Client: A methionine on a helix of cofilin, the target, sits in the middle of the site covered by my 68-residue minibinder.

The cofilin sequence is: MSSGVQPTQECLEKFQELKTGKKLTYVIYGLSEDKRSIVVLKASEDKDFDSFVAELPEKDCRWAVYDFEFTLPGGEGVRNKLCFIVWSPDDASVKNKMIFASSKEAIRRRLDGIHTEIQATDFSEITKDALFEKATRK

The starting binder is: QSAFERARDFLLGVEREEGLTKAEWQRHMEMLMRLVDEVEEEGGQTEEQREEIKRLGMRFLRRFRAAQ

This is the structural model for those sequences.
């Protein structure tokens, strides 16, 4: 198909580990050096959202899955939602943005159980409030 | 015609098209990626030309993403 880029088996294994285990908080994906594969760049148990944001580069693209935990208003309890994050910063090269955009479906279709997606082009768009709004919107 | 001019004309042409299918968007993306490679290989673009391709490319990307 278009780019021919496909996720490695590790991408799927880390997603499953995040989805069914209760240890990983997020997985960050990117392109291999030769840009022929989608690979795991980081898998983390760190629950600090600011630590996750610090992993996102100013000048390159990433995908991520973040297990977002939040409390519903009115004391209705704690919820967890798997959020798929498309990080495509303005300062990334146009070529990389195009490769990431054309390859998104190759990884996204393999990540069953994601109900929330956020696309961000700068750090102001990747905040807990933004994730909360997307996770609770219908 | 320079690689820059081919890329610019392609992008402007796509802006005039409506009702594109997902398959058509994908073919346009593949063509655009080849044209960008040709621009990079040719080199010699002015800063103004690089900014124009960036602007047009970003408009293309927004439409591409919306069609997915």
């Amino acid at each position: 198909m278009s780019s021919g880029v496909q996720p490695t088996q590790e991408c799927l294994e880390k997603f499953q580990e995040l989805k069914t285990g209760k240890k990983l908080t997020y997985v960050i994906y990117g392109l291999s050096e030769d840009k022929r594969s989608i690979v795991v760049l980081k898998a983390s148990e760190d629950k600090d959202f600011d630590s996750f944001v610090a992993e996102l580069p100013e000048k390159d693209c990433r995908w991520a899955v973040y297990d977002f935990e939040f409390t519903l208003p009115g004391g209705e309890g704690v919820r967890n939602k798997l959020c798929f994050i498309v990080w495509s910063p303005d300062d990334a090269s146009v070529k990389n943005k195009m490769i990431f955009a054309s390859s998104k479906e190759a990884i996204r279709r393999r990540l069953d159980g994601i109900h929330t997606e956020i696309q961000a082009t700068d750090f102001s768009e990747i905040t807990k409030d933004a994730l909360f709004e997307k996770a609770t919107r219908k | 015609q320079s690689a820059f001019e081919r890329a610019r004309d392609f992008l402007l042409g796509v802006e005039r098209e409506e009702g594109l299918t997902k398959a058509e968007w994908q073919r346009h993306m593949e063509m655009l990626m080849r044209l960008v490679d040709e621009v990079e290989e040719e080199g010699g673009q002015t800063e103004e030309q690089r900014e124009e391709i960036k602007r047009l490319g970003m408009r293309f990307l927004r439409r591409f993403r919306a069609a997915q």

How do they meet?

Consultant: All structures and binding effects here come from computation, not measurement. That methionine is cofilin's Met98, surrounded by Met29, Leu32, Met33 and Val36 from binder helix 2 and Leu61 from helix 3. Nearby, binder Asp37 and Glu40 form salt bridges with cofilin's Lys95, and binder Phe64 rests on cofilin's Ala101 and Ser102.

Client: Is predicted binding preserved, improved or reduced following Glu30Arg in the binder?

Consultant: Preserved, so the start remains the best design so far. Glu30, on helix 2, hydrogen-bonds to the backbone of cofilin's Ser2, whereas arginine only grazes that serine. The bond seems to matter little.

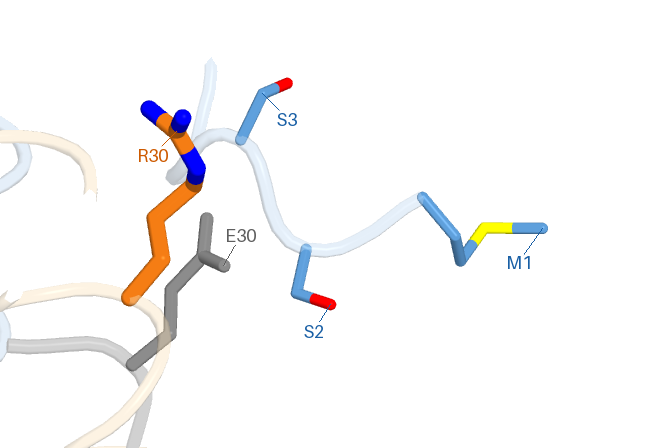
Glu30Arg near cofilin's Met1, Ser2 and Ser3, with the old side chain gray, the new one orange and target residues blue. These views use one predicted model apiece and draw its polar contacts as dashes; the text goes by what most predictions agree on, which may be fewer bonds.

Client: Is Asp37Trp + Lys54Trp expected to bind less or more avidly than the start?

Consultant: Far less avidly. Asp37 pairs with cofilin's Lys95, and Lys54, on helix 3, lies against cofilin's Val94. With both tryptophans, the binder has no reliable placement. Lost charge pairing or added bulk could be responsible.

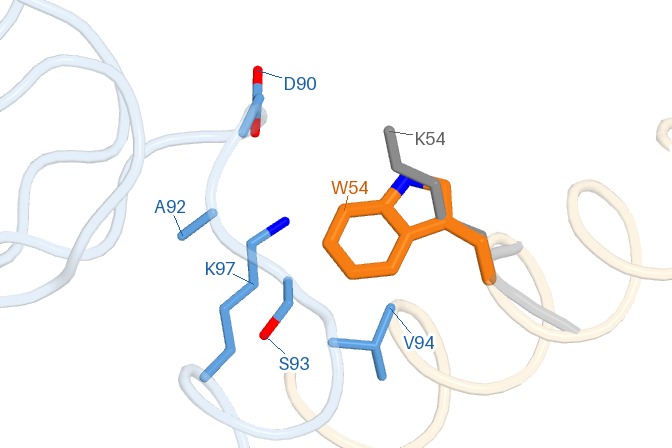
Lys54Trp, laid onto the earlier design's pose, near cofilin's Asp90, Val94 and Lys97.

Client: For Arg65His, which way does modelled binding move?

Consultant: Downward. Arg65, on helix 3, hydrogen-bonds to cofilin's Ser88. Histidine may be too short to reach across, though this design's position is too uncertain to tell.

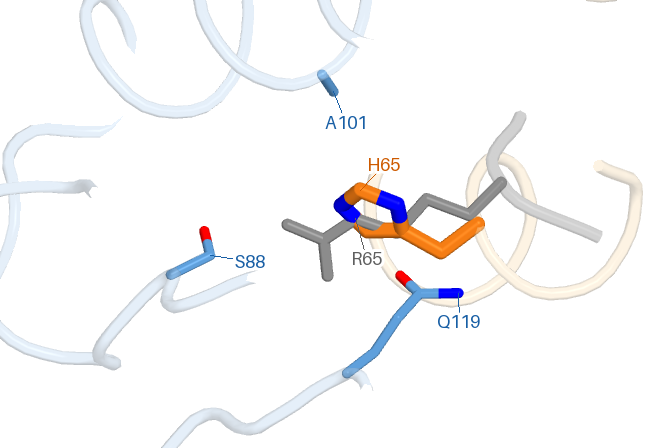
Arg65His beside cofilin's Ser88, Ala101 and Gln119.

Client: Does Gly57Val preserve, improve or reduce predicted binding?

Consultant: It improves it greatly, giving the best design so far. Glycine, on helix 3, makes no lasting contact, while valine reaches cofilin's Val94 and Met98. It probably fills a gap over these hydrophobic side chains, and replacing flexible glycine may also steady the helix.

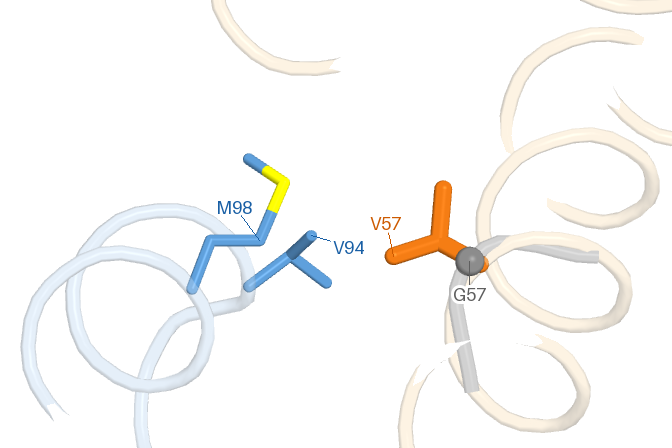
Gly57Val with cofilin's Val94 and Met98.

Client: With Val57 kept, should Met33Phe bind less or more avidly?

Consultant: More avidly, by prediction, and it carries forward. Both side chains lie against cofilin's Met98 and Ile99, but the flat, rigid ring may cover them better. The gain comes even though binder Arg65 loses its hydrogen bond to cofilin's Ser88.

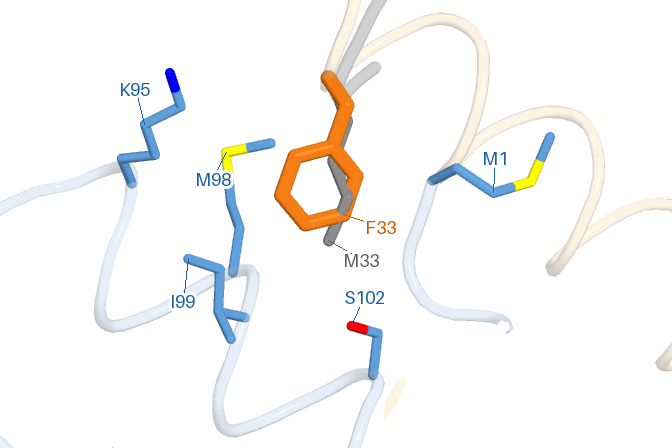
Met33Phe among cofilin's Met1, Met98 and Ile99.

Client: What direction does computed binding take with Phe33Leu + Val57Tyr?

Consultant: Essentially no change, so Phe33 and Val57 stay. Leucine still meets cofilin's Met98 and Ile99, and tyrosine its Val94 and Met98. Binder Val36 shifts from cofilin's Met98 to Lys95, binder Met58 reaches cofilin's Val94, and binder Arg65 regains its hydrogen bond. The pair is tolerated, though one replacement could be offsetting the other.

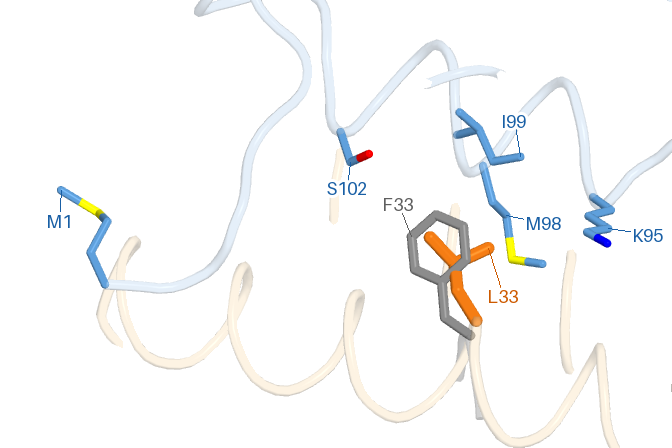
Phe33Leu near cofilin's Lys95, Met98 and Ile99.

Client: Is modelled binding preserved, improved or reduced after Leu61Tyr?

Consultant: Sharply reduced. Leu61 sits against cofilin's Lys97 and Met98, and with tyrosine no dependable arrangement emerges. This central spot probably lacks room for a large ring with a polar tip.

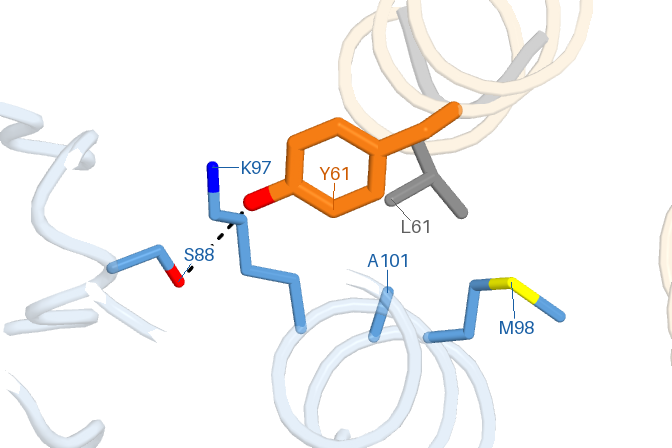
Leu61Tyr beside cofilin's Lys97, Met98 and Ala101.

Client: Is Phe33His predicted to bind less or more avidly than the best design so far?

Consultant: Less avidly. Histidine keeps the contacts with cofilin's Met98 and Ile99, touches its Ser2, and hydrogen-bonds to its Ser102 and Met98 backbone. However, binder Met29 leaves Met98. The new bonds may not repay the cost of taking a polar ring out of water.

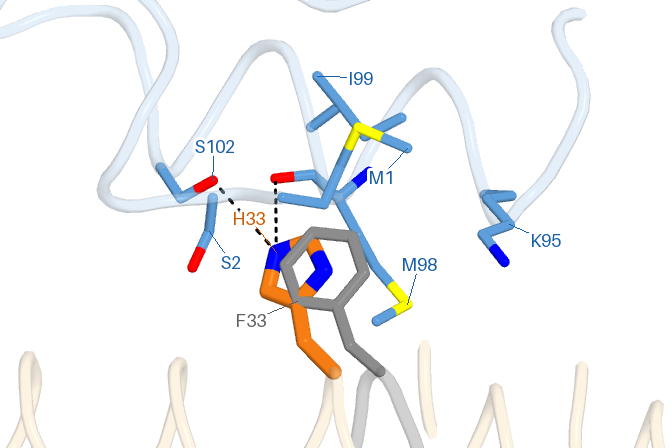
Phe33His with cofilin's Ser2, Met98, Ile99 and Ser102.

Client: For Asp37Thr + Glu40Asn, what is the direction of any expected change?

Consultant: Downward: predicted binding deteriorates. Both helix 2 salt bridges to cofilin's Lys95 vanish, as threonine hardly reaches the lysine and asparagine finds no stable partner. Negative charge appears useful here, though neither acid's share is isolated.

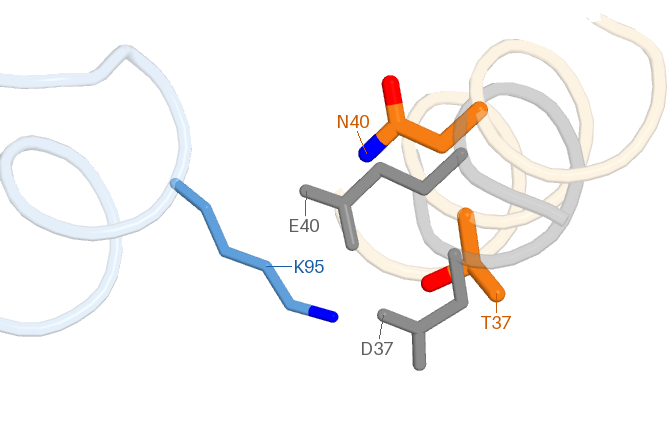
Asp37Thr + Glu40Asn around cofilin's Lys95.

Client: Does Leu32Gln leave computed binding intact, stronger or weaker?

Consultant: Much weaker. Glutamine touches cofilin's Met98 just as leucine does, so the contacts alone don't explain it. Plausibly, its amide gives up water without finding a hydrogen-bond partner on that greasy surface.

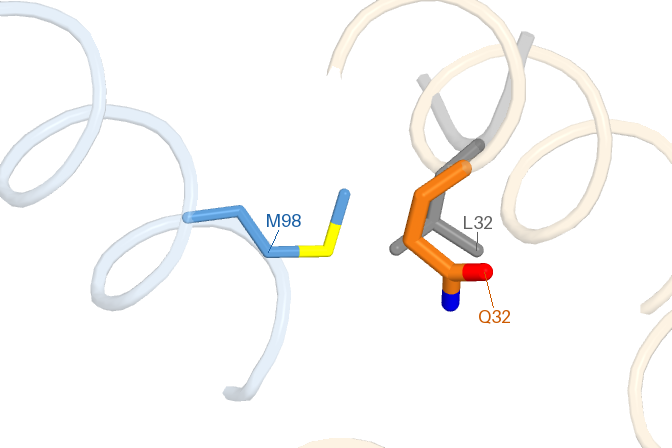
Leu32Gln next to cofilin's Met98.

Client: Would Met58Asp bind less or more avidly?

Consultant: More avidly in the predictions, making it the best design so far. Met58, on helix 3, by now only brushes cofilin's Asp90 and Lys97. Aspartate forms a salt bridge with that lysine, which apparently outweighs lying close to the like charge of Asp90.

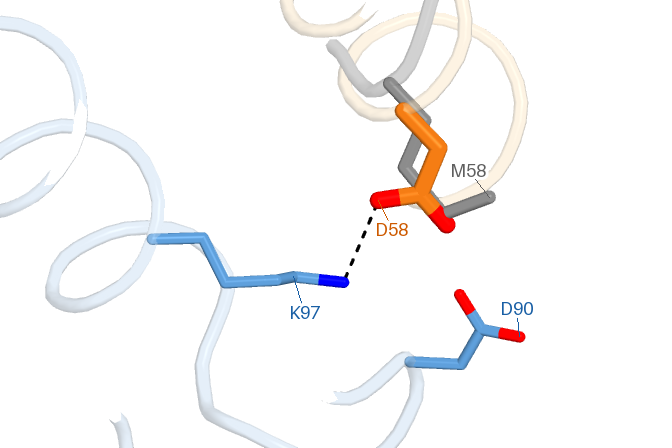
Met58Asp with cofilin's Asp90 and Lys97.

Client: With Asp58 in place, which way does Leu61Asp move modelled binding?

Consultant: Steeply downward. Leucine nestles against cofilin's Lys97 and Met98, while the aspartate design has no trustworthy bound position. Despite the nearby lysine, burying a charge beside Met98 is probably costly. Taken with tyrosine, this suggests position 61 needs both moderate size and hydrophobicity.

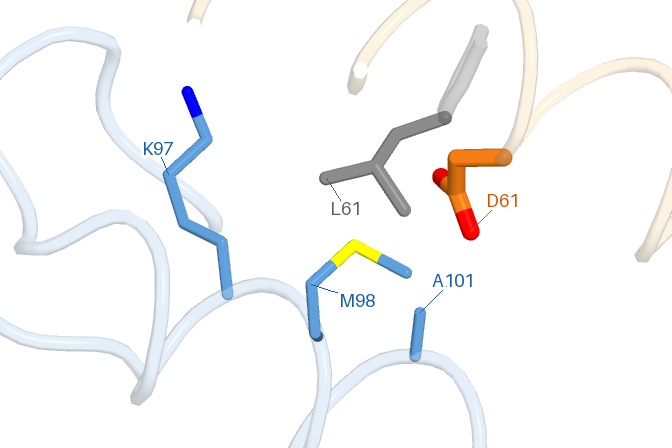
Leu61Asp near cofilin's Lys97, Met98 and Ala101.

Client: Is predicted binding preserved, improved or reduced following Phe33Leu + Asp37Trp?

Consultant: Reduced. Leucine holds on to cofilin's Met98 but loses its Ile99, and tryptophan merely leans on cofilin's Lys95 where aspartate makes a salt bridge. Either loss could contribute.

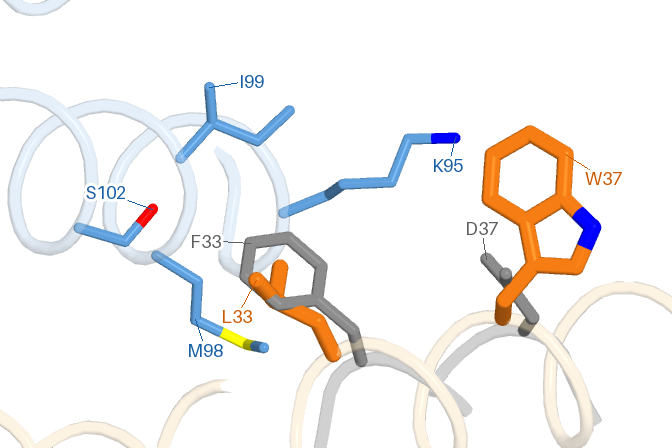
Phe33Leu + Asp37Trp beside cofilin's Lys95, Met98 and Ile99.

Client: Is Phe33Trp expected to bind less or more avidly?

Consultant: Less avidly. Tryptophan touches cofilin's Met1 and Lys95 as well as Met98 and Ile99, and binder Val36 and Glu40 settle against that lysine. But binder Met29 and Phe64 lose cofilin's Ser102, and binder Lys54 loses cofilin's Val94. The larger ring seems to gain its contacts by disturbing the fit elsewhere.

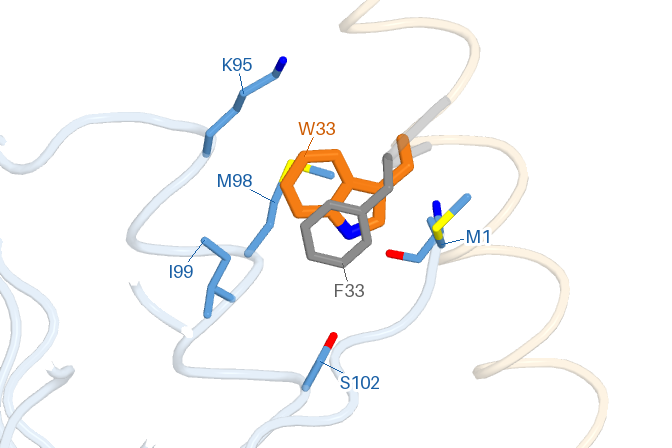
Phe33Trp among cofilin's Met1, Lys95, Met98 and Ile99.

Client: For Glu30Arg + Arg65Leu, which way does computed binding go?

Consultant: Upward, and both carry forward. Glu30 has no regular partner at this stage, while arginine meets cofilin's Met1. Leu65 trades arginine's hydrogen bond to cofilin's Gln119 for broader packing across its Val86, Ala101, Lys104 and Gln119, plus a backbone hydrogen bond to Lys104. Binder Lys22 gains a salt bridge with cofilin's Glu105, and binder Arg62 a backbone hydrogen bond to Gln119. Since Glu30Arg alone changes little in the starting design, leucine is the likelier contributor, but no design isolates it.

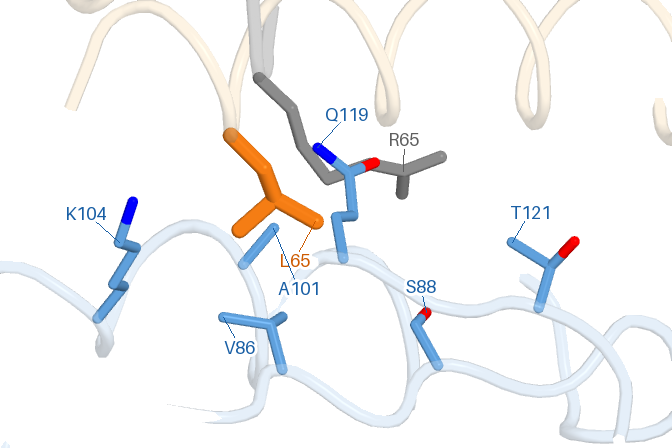
Arg65Leu with cofilin's Val86, Ala101, Lys104 and Gln119.

Client: Does Phe64Leu preserve, improve or reduce modelled binding?

Consultant: It reduces it. Phe64, on helix 3, covers cofilin's Ala101 and Ser102, whereas leucine scarcely reaches the alanine. Binder Arg62 also loses its bonds to cofilin's Gln119 and Glu125, and binder Leu65 slips off cofilin's Val86. The ring may help seat this whole end of the helix.

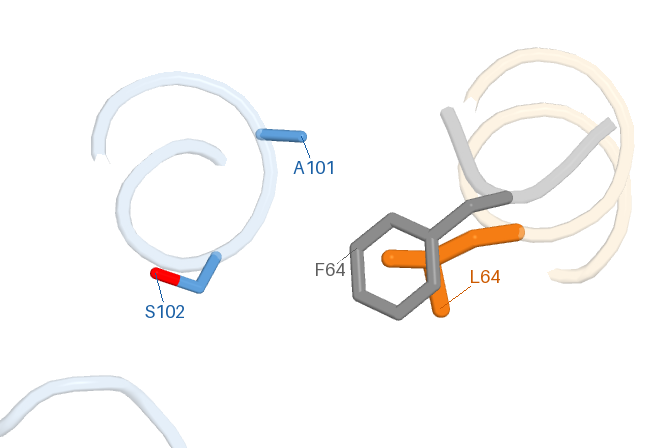
Phe64Leu beside cofilin's Ala101 and Ser102.

Client: Is Arg34Leu predicted to bind less or more avidly than the best design so far?

Consultant: About equally avidly, so Arg34 stays. Neither side chain at this helix 2 position keeps in touch with cofilin, which probably explains the indifference.

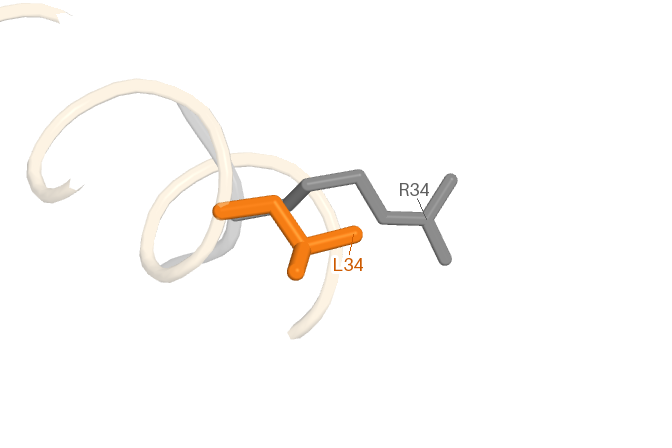
Arg34Leu, with no cofilin residue close enough to be drawn.

Client: Which design is best overall?

Consultant: The one carrying Glu30Arg + Met33Phe + Gly57Val + Met58Asp + Arg65Leu. It is predicted to bind far better than the start, and its interface is modelled with confidence.

Its sequence is: QSAFERARDFLLGVEREEGLTKAEWQRHMRMLFRLVDEVEEEGGQTEEQREEIKRLVDRFLRRFLAAQ

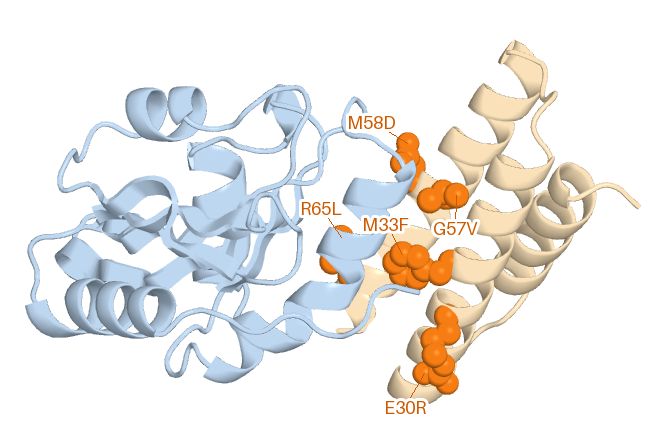
The whole final complex, with cofilin pale blue, the binder pale orange and side chains that differ from the start as orange spheres.

Client: What does cofilin want from a binder?

Consultant: The predictions favor a close hydrophobic fit around cofilin's Met98 and neighboring Val94 and Ile99. The binder supplies it with leucines at 32 and 61, phenylalanine at 33 and valine rather than glycine at 57, flanked by Met29 and Val36. Toward cofilin's Ala101 and Lys104, they favor extending that packing with binder Phe64 and Leu65, the latter seen only together with Arg30.

Around the rim, they favor acids facing lysines: binder Asp37 and Glu40 toward cofilin's Lys95, and binder Asp58 toward its Lys97. Placement matters, since aspartate helps at 58 but is strongly disfavored one helical turn away at 61.

They argue against polar or charged side chains on cofilin's Met98, oversized rings at binder positions 33 and 61, leucine at 64, histidine at 65, and removing the acid pair at 37 and 40. Extra contacts alone don't ensure better predicted binding, as histidine and tryptophan at 33 show; size and polarity must also suit the surface beneath.